Editing a minibinder against 6-carboxy-5,6,7,8-tetrahydropterin synthase

Our target is 6-carboxy-5,6,7,8-tetrahydropterin synthase from Eubacterium sp.

Here is the target sequence: MKAITKYYVGYSIEISHSVDNVREHAHEHSVEVNMVISIGGKMATNWIEGIDAFIKKEVMFYDEAYLNEHEEFGGNATIENLAEVLYERIVRLLEPKGVILHRLSIGETPLRQYIITDRT

And here is the starting binder, our first parent sequence: MTLKEYFEAEAERQGADWEVYENKENDIVVYAIKPKEDGSYVSLEIVRKGEDRYDAFVLPAEAGKNPGELVEYPDLTREEAKEVMADTIRKYAQ

Predicted starting complex, target first:
Amino acid sequence: MKAITKYYVGYSIEISHSVDNVREHAHEHSVEVNMVISIGGKMATNWIEGIDAFIKKEVMFYDEAYLNEHEEFGGNATIENLAEVLYERIVRLLEPKGVILHRLSIGETPLRQYIITDRT
Amino acid sequence: MTLKEYFEAEAERQGADWEVYENKENDIVVYAIKPKEDGSYVSLEIVRKGEDRYDAFVLPAEAGKNPGELVEYPDLTREEAKEVMADTIRKYAQ
């Protein structure tokens, strides 16, 4: 049985969104964004310090955000679409650094999460 | 017997208290948490990847530590998944 060490990175953010694009109807959510990453190759190993800060910056960009006003969601301001947008941005951030994003999850509780895995 | 039922029975046999759940929508057949008083916890997650194929993830999460280290056991059989569960309960029995 072979064990592999990876890294777990997590942040809490506050978001709001509305189904009908009316800000007065917005519902607030406290969600946790969790990621599983690994470091590939020699170059990435020496740059692990500060990787969390780069990831944090991407995630915290949406802290306190009303998602409906953000054009990157294309009028679909859901927690699931936020996960998809964050996944794309963070993969793009990490690839040049030799860091692999294996999983991204967003949820209000550990039992109610939207999970993206293994999009090689 | 499901893997969740196995985990519950094994935790009881070892005298350990774990909160055990499933998340079938995400193919998580066991999601087990053992919290500690200081806000630290250990979680174990068993994900079904196919017939007799599982991945296990053990996260000993220390309060205030981010990023944390996660241990993955890929490509497990059902019997290997049981071994990881029993070993994890034993390792964190304090």

All structures and effects here are computed rather than measured, each effect reflecting how a model rates the predicted interface.

We begin with N26D, in a loop of the binder, and this mutant is predicted to bind worse. The asparagine hydrogen-bonds to the backbone of target Q113 and rests against target I115. Aspartate keeps the I115 contact but loses the bond, plausibly because an amide can donate a hydrogen bond and a carboxylate cannot. Elsewhere, binder I33 meets target P110, while binder L70 leaves target V36. We keep the parent sequence.

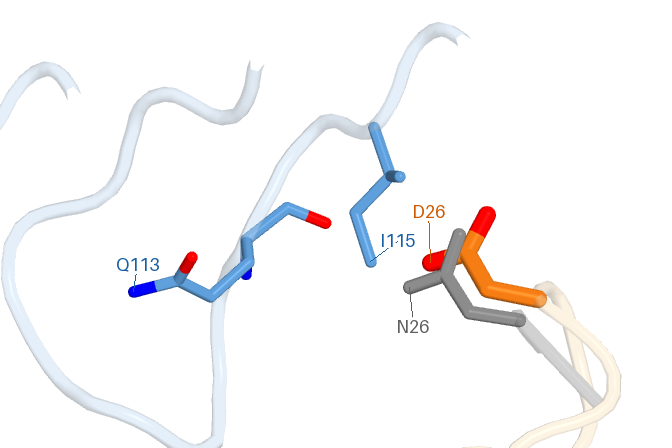
Here is N26D beside target Q113 and I115, with the old side chain in gray, the new one in orange and target residues in blue. Each close-up shows one of several predicted models, with close polar atoms joined by dashes; the text counts only contacts that most of the models share.

Next come two edits together, E45S in the binder's third strand and E69A in its fifth. The calculation strongly disfavors the pair, and we drop it. In the parent sequence, E45 forms a salt bridge with target R103, and E69 lies against target T5 and Y7. The mutant cannot be placed reliably on the target, so we have no new contacts to inspect and cannot divide the blame.

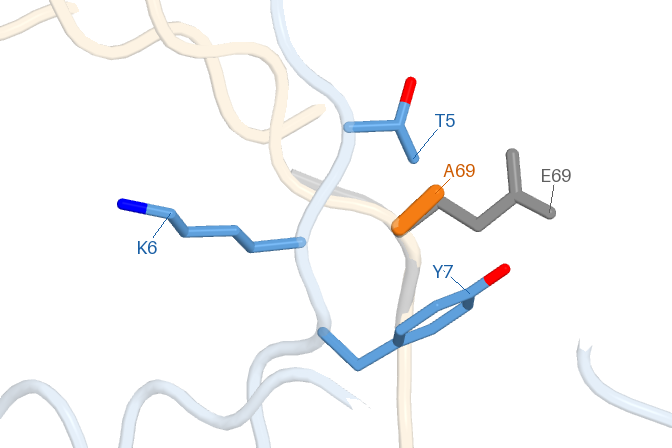
E69A is shown with target T5, K6 and Y7.

With L70A, also in the fifth strand, the modelled interaction gets much weaker. The backbone hydrogen bond to target K6 survives, but alanine no longer reaches target V36, and a new contact between binder I33 and target P110 does not make up for it. This suggests that backbone pairing needs the support of a sizeable hydrophobic side chain here. Leucine stays.

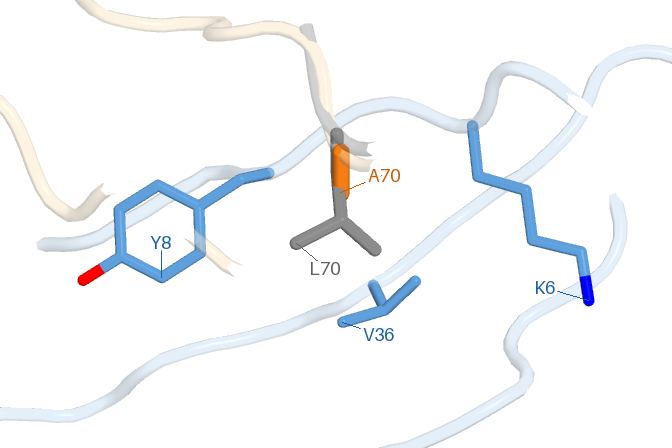
L70A is shown among target K6, Y8 and V36.

Now we combine I28E, in a loop, with V71I, in the fifth strand. This mutant is expected to reduce affinity. Binder I28 grazes target I115, whereas glutamate finds no lasting partner, and position 71 brushes target A3 and I4 with either side chain. Binder N23 gains a hydrogen bond to the backbone of target L111, and binder P67 meets target V9, so added contacts do not guarantee a better prediction. We cannot separate the two edits, and we keep neither.

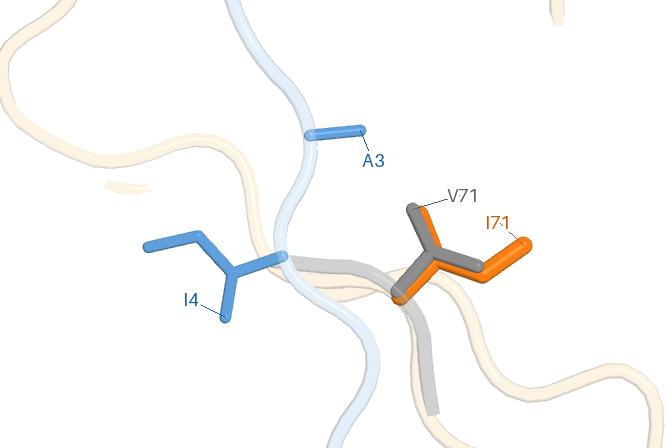
V71I appears next to target A3 and I4.

G68A adds a methyl group to the fifth strand, and the mutant is predicted to bind better. Glycine and alanine make the same backbone hydrogen bond with target Y8, so the contacts do not explain the gain. One possibility is that replacing flexible glycine helps hold the strand in its pairing shape. This mutant becomes the parent sequence.

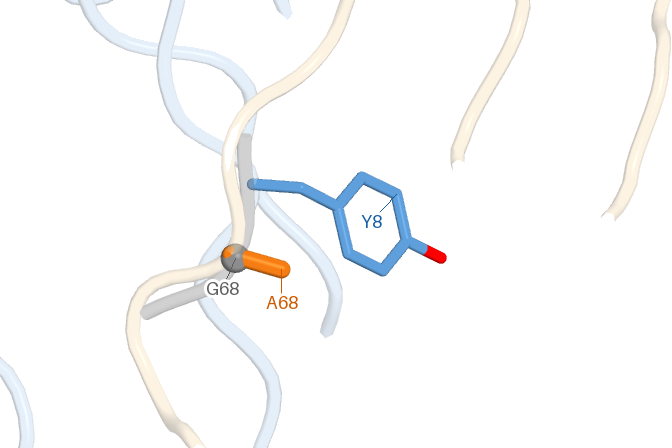
G68A is shown alongside target Y8.

On that background we try E45T, which is predicted to bind far more weakly. The salt bridge to target R103 gives way to a glancing contact. Binder N26 also loses its hold on target Q113 and I115, and binder Y31 comes away from target P110. The long, negatively charged glutamate may therefore help position this whole side of the binder, and we retain it.

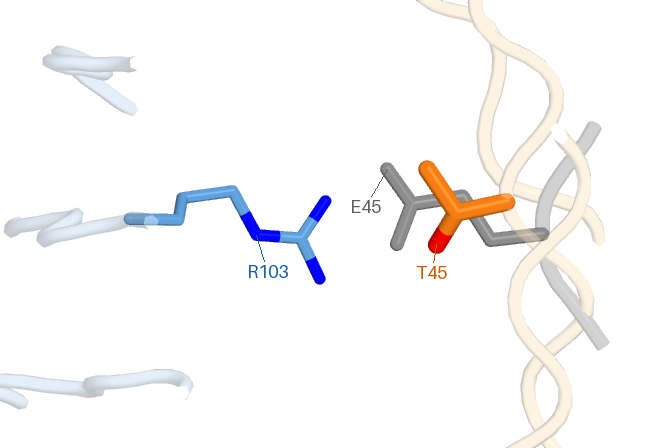
E45T is shown with target R103.

The next mutant pairs R48Q in the third strand with M85S in the second helix. Predicted binding is about the same. Neither position engages the target consistently, before or after, and a new contact between binder E83 and target M1 brings no evident benefit. The parent sequence stands.

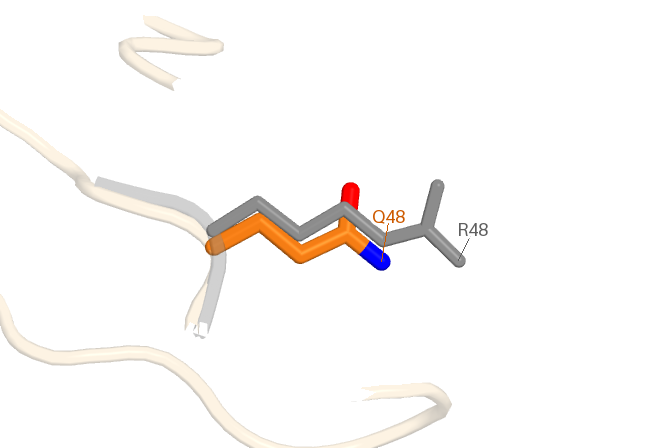
R48Q is shown with no target residue near enough to draw.

Back in the binder's loop, N26L is disfavored by the calculation. Leucine only skims target L111, Q113 and I115, and its side chain cannot hydrogen-bond to the Q113 backbone. A charged replacement and a hydrophobic one have now both fallen short, which points to the amide as the useful feature. We keep asparagine.

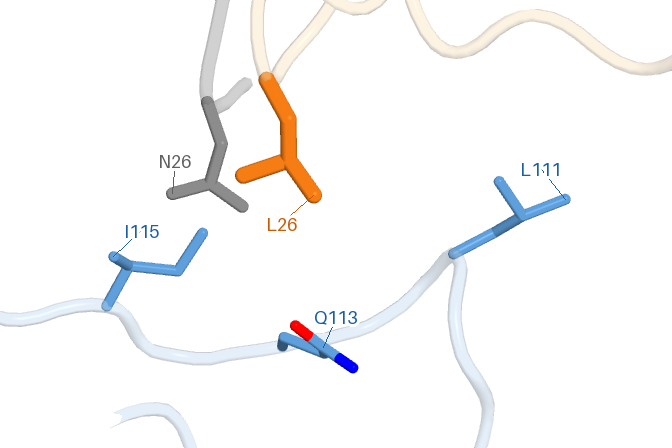
N26L appears with target L111, Q113 and I115.

What about Y41M, in the third strand? It is predicted to bind worse, and we set it aside. Neither tyrosine nor methionine has a persistent contact with the target here, but binder Y31 loses its contact with target P110. The effect may be indirect, perhaps through the way the aromatic ring supports the binder's own sheet.

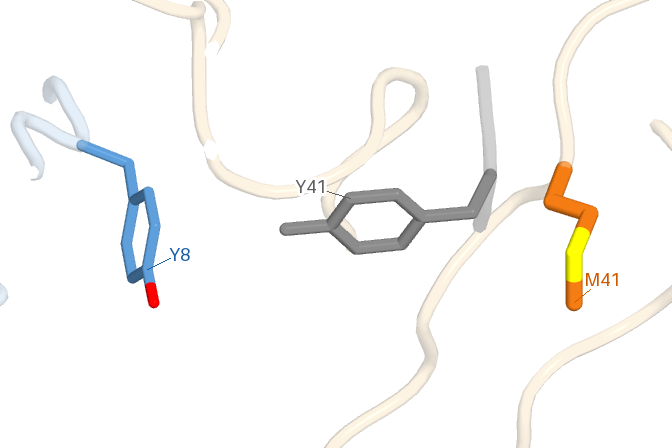
Y41M is shown with target Y8.

R78E reverses a charge in the binder's second helix, and the modelled interaction is essentially unchanged. Neither side chain settles against the target, which probably explains the indifference. The edit is not carried forward.

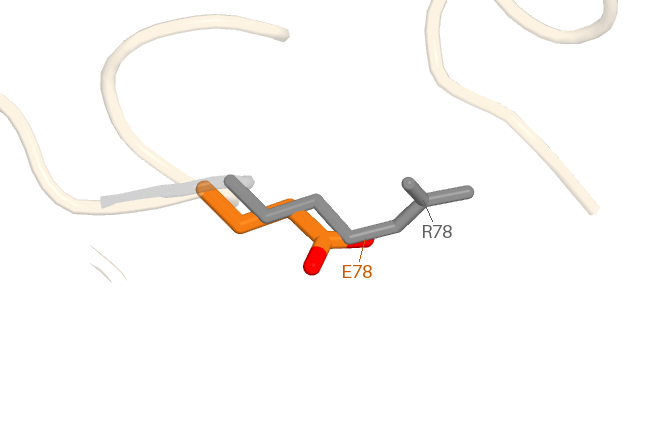
R78E is shown with no target residue within drawing distance.

Putting R78E together with M85S also leaves expected affinity about where it was. Both helix positions remain without a regular partner on the target, in keeping with their earlier appearances. Our parent sequence still carries only G68A.

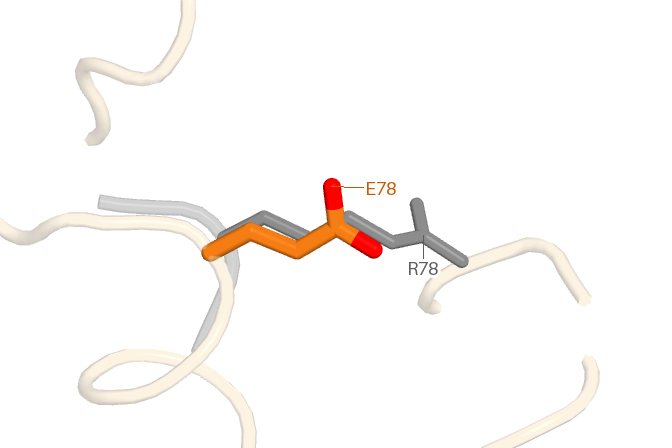
R78E, from the pair with M85S, has no target residue close enough to show.

We return to the fifth strand for E72T, which is predicted to bind about as well as the parent sequence. Both residues pair with target I4, backbone to backbone. Threonine gives up the salt bridge to target K6, but it leans against that lysine and adds a hydrogen bond to the I4 backbone. It looks like an even trade, and we stay with glutamate.

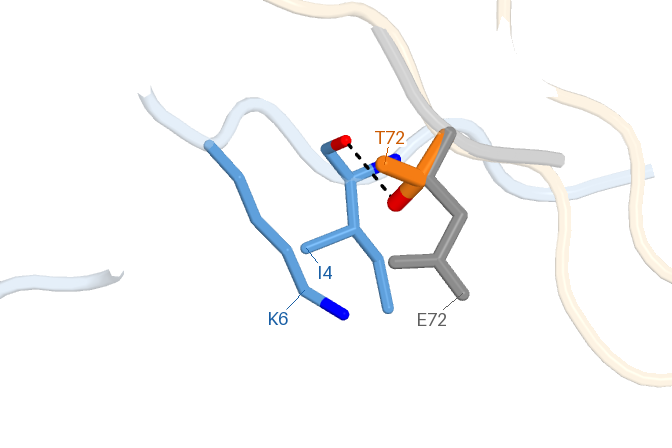
E72T is shown beside target I4 and K6.

L70M is neither favored nor disfavored by the calculation. Methionine preserves the backbone bond with target K6 and the contact with target V36, and it also reaches target Y8. Set beside the alanine result, this supports a need for hydrophobic bulk. Elsewhere, binder E83 meets target M1, and binder N26 loses its bond to target Q113, so gains and losses may cancel. We continue with leucine.

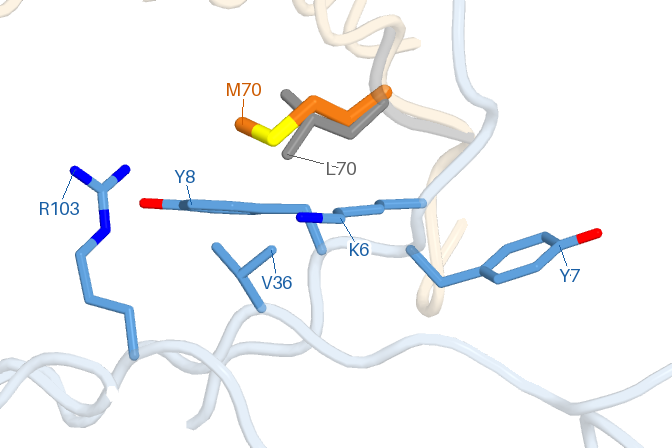
L70M appears among target K6, Y7, Y8, V36 and R103.

In the fourth strand, L59F is expected to reduce affinity. Both leucine and phenylalanine sit against target Y8, and binder L70 now touches that tyrosine too. The contacts offer no clear reason for the decline, though the larger, rigid ring may fit the space less comfortably. The parent sequence is unchanged.

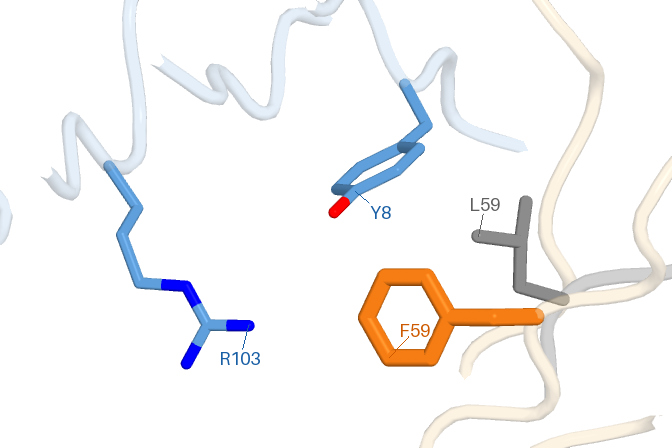
L59F is shown with target Y8 and R103.

With E45P, the modelled interaction gets much weaker. Proline loses the salt bridge to target R103 and makes no stable contact in its place. It may also disturb the strand, since it lacks a backbone NH. But every replacement tried here removes the negative charge, and that is the simplest shared explanation. Glutamate stays.

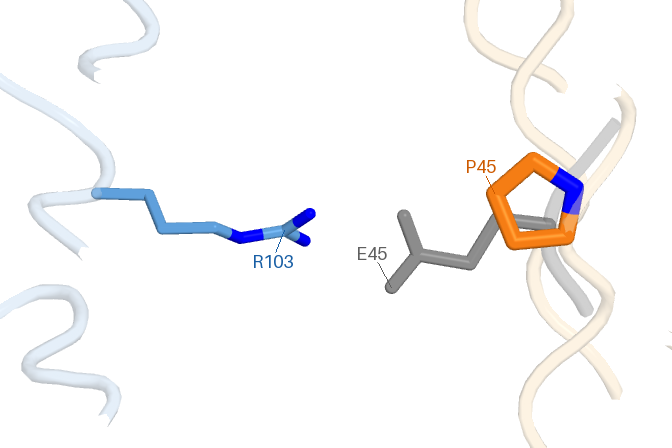
E45P is shown with target R103.

V71S makes no appreciable difference to predicted binding. Serine, like valine, has only a light contact with target A3 and I4, so this side chain seems to contribute little despite sitting in the pairing strand. We do not adopt the edit.

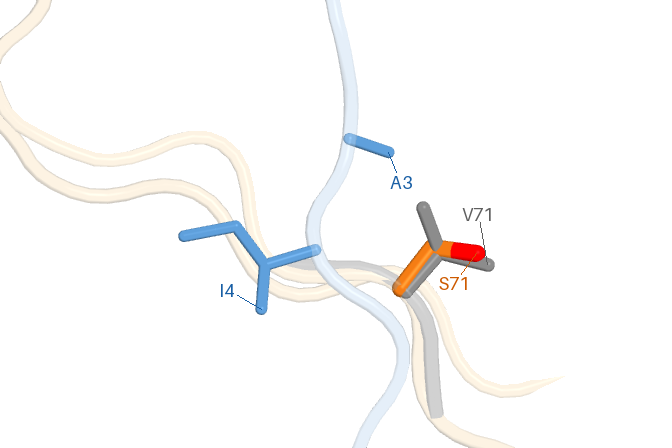
V71S appears beside target A3 and I4.

Now take D17K, in a loop, together with A68N, in the fifth strand. This mutant is predicted to bind more tightly, and both edits enter the parent sequence. Position 17 has no sustained target contact with either charge, and N68 makes the same backbone bond with target Y8 that alanine does. The contacts leave the gain unexplained, and without either edit alone we cannot assign the credit.

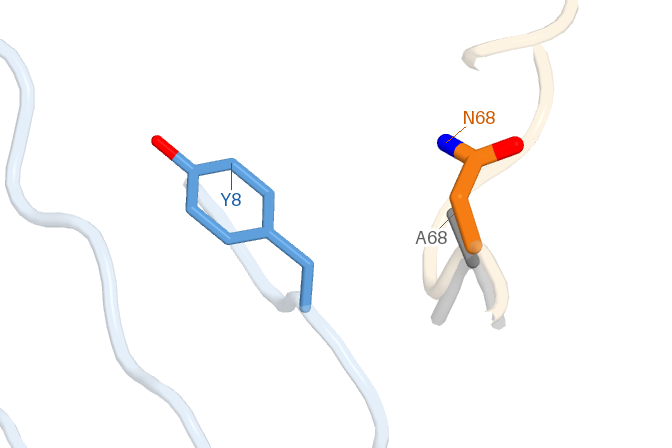
A68N is shown alongside target Y8.

That mutant is the best design overall. It differs from the start by D17K and G68N, it is predicted to bind far better than the starting binder, and its interface is modelled with confidence.

Here is its sequence: MTLKEYFEAEAERQGAKWEVYENKENDIVVYAIKPKEDGSYVSLEIVRKGEDRYDAFVLPAEAGKNPNELVEYPDLTREEAKEVMADTIRKYAQ

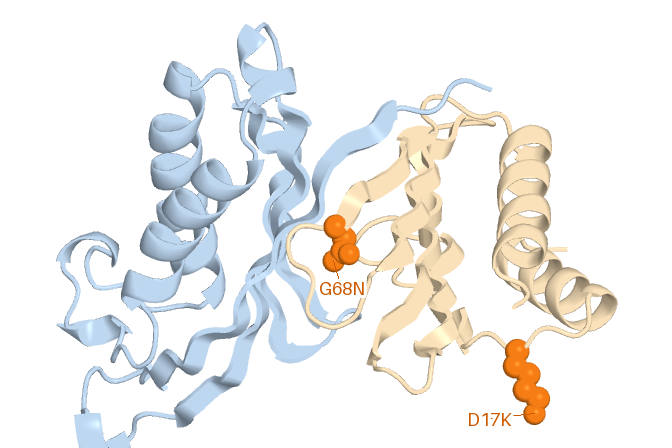
The whole final complex is shown with the target in pale blue, the binder in pale orange and the side chains that differ from the start as orange spheres.

So what does this target want from a binder? The predictions favor a strand that pairs with the target's own, with binder positions 68, 70 and 72 bonding to the backbones of target Y8, K6 and I4. At 68 they prefer alanine to glycine, and asparagine does better still when accompanied by K17. At 70 they favor leucine or methionine, long enough to reach target V36. Position 72 accepts glutamate or threonine, and 71 tolerates serine.

Beyond that strand, the predictions favor glutamate at binder position 45, facing target R103, asparagine at 26, for the backbone of target Q113, and leucine over phenylalanine at 59, against target Y8. They also prefer tyrosine to methionine at 41, while the edits tried at 48, 78 and 85 make little difference. Above all, they advise against removing the charge at binder position 45 or trimming the side chain at 70 to alanine.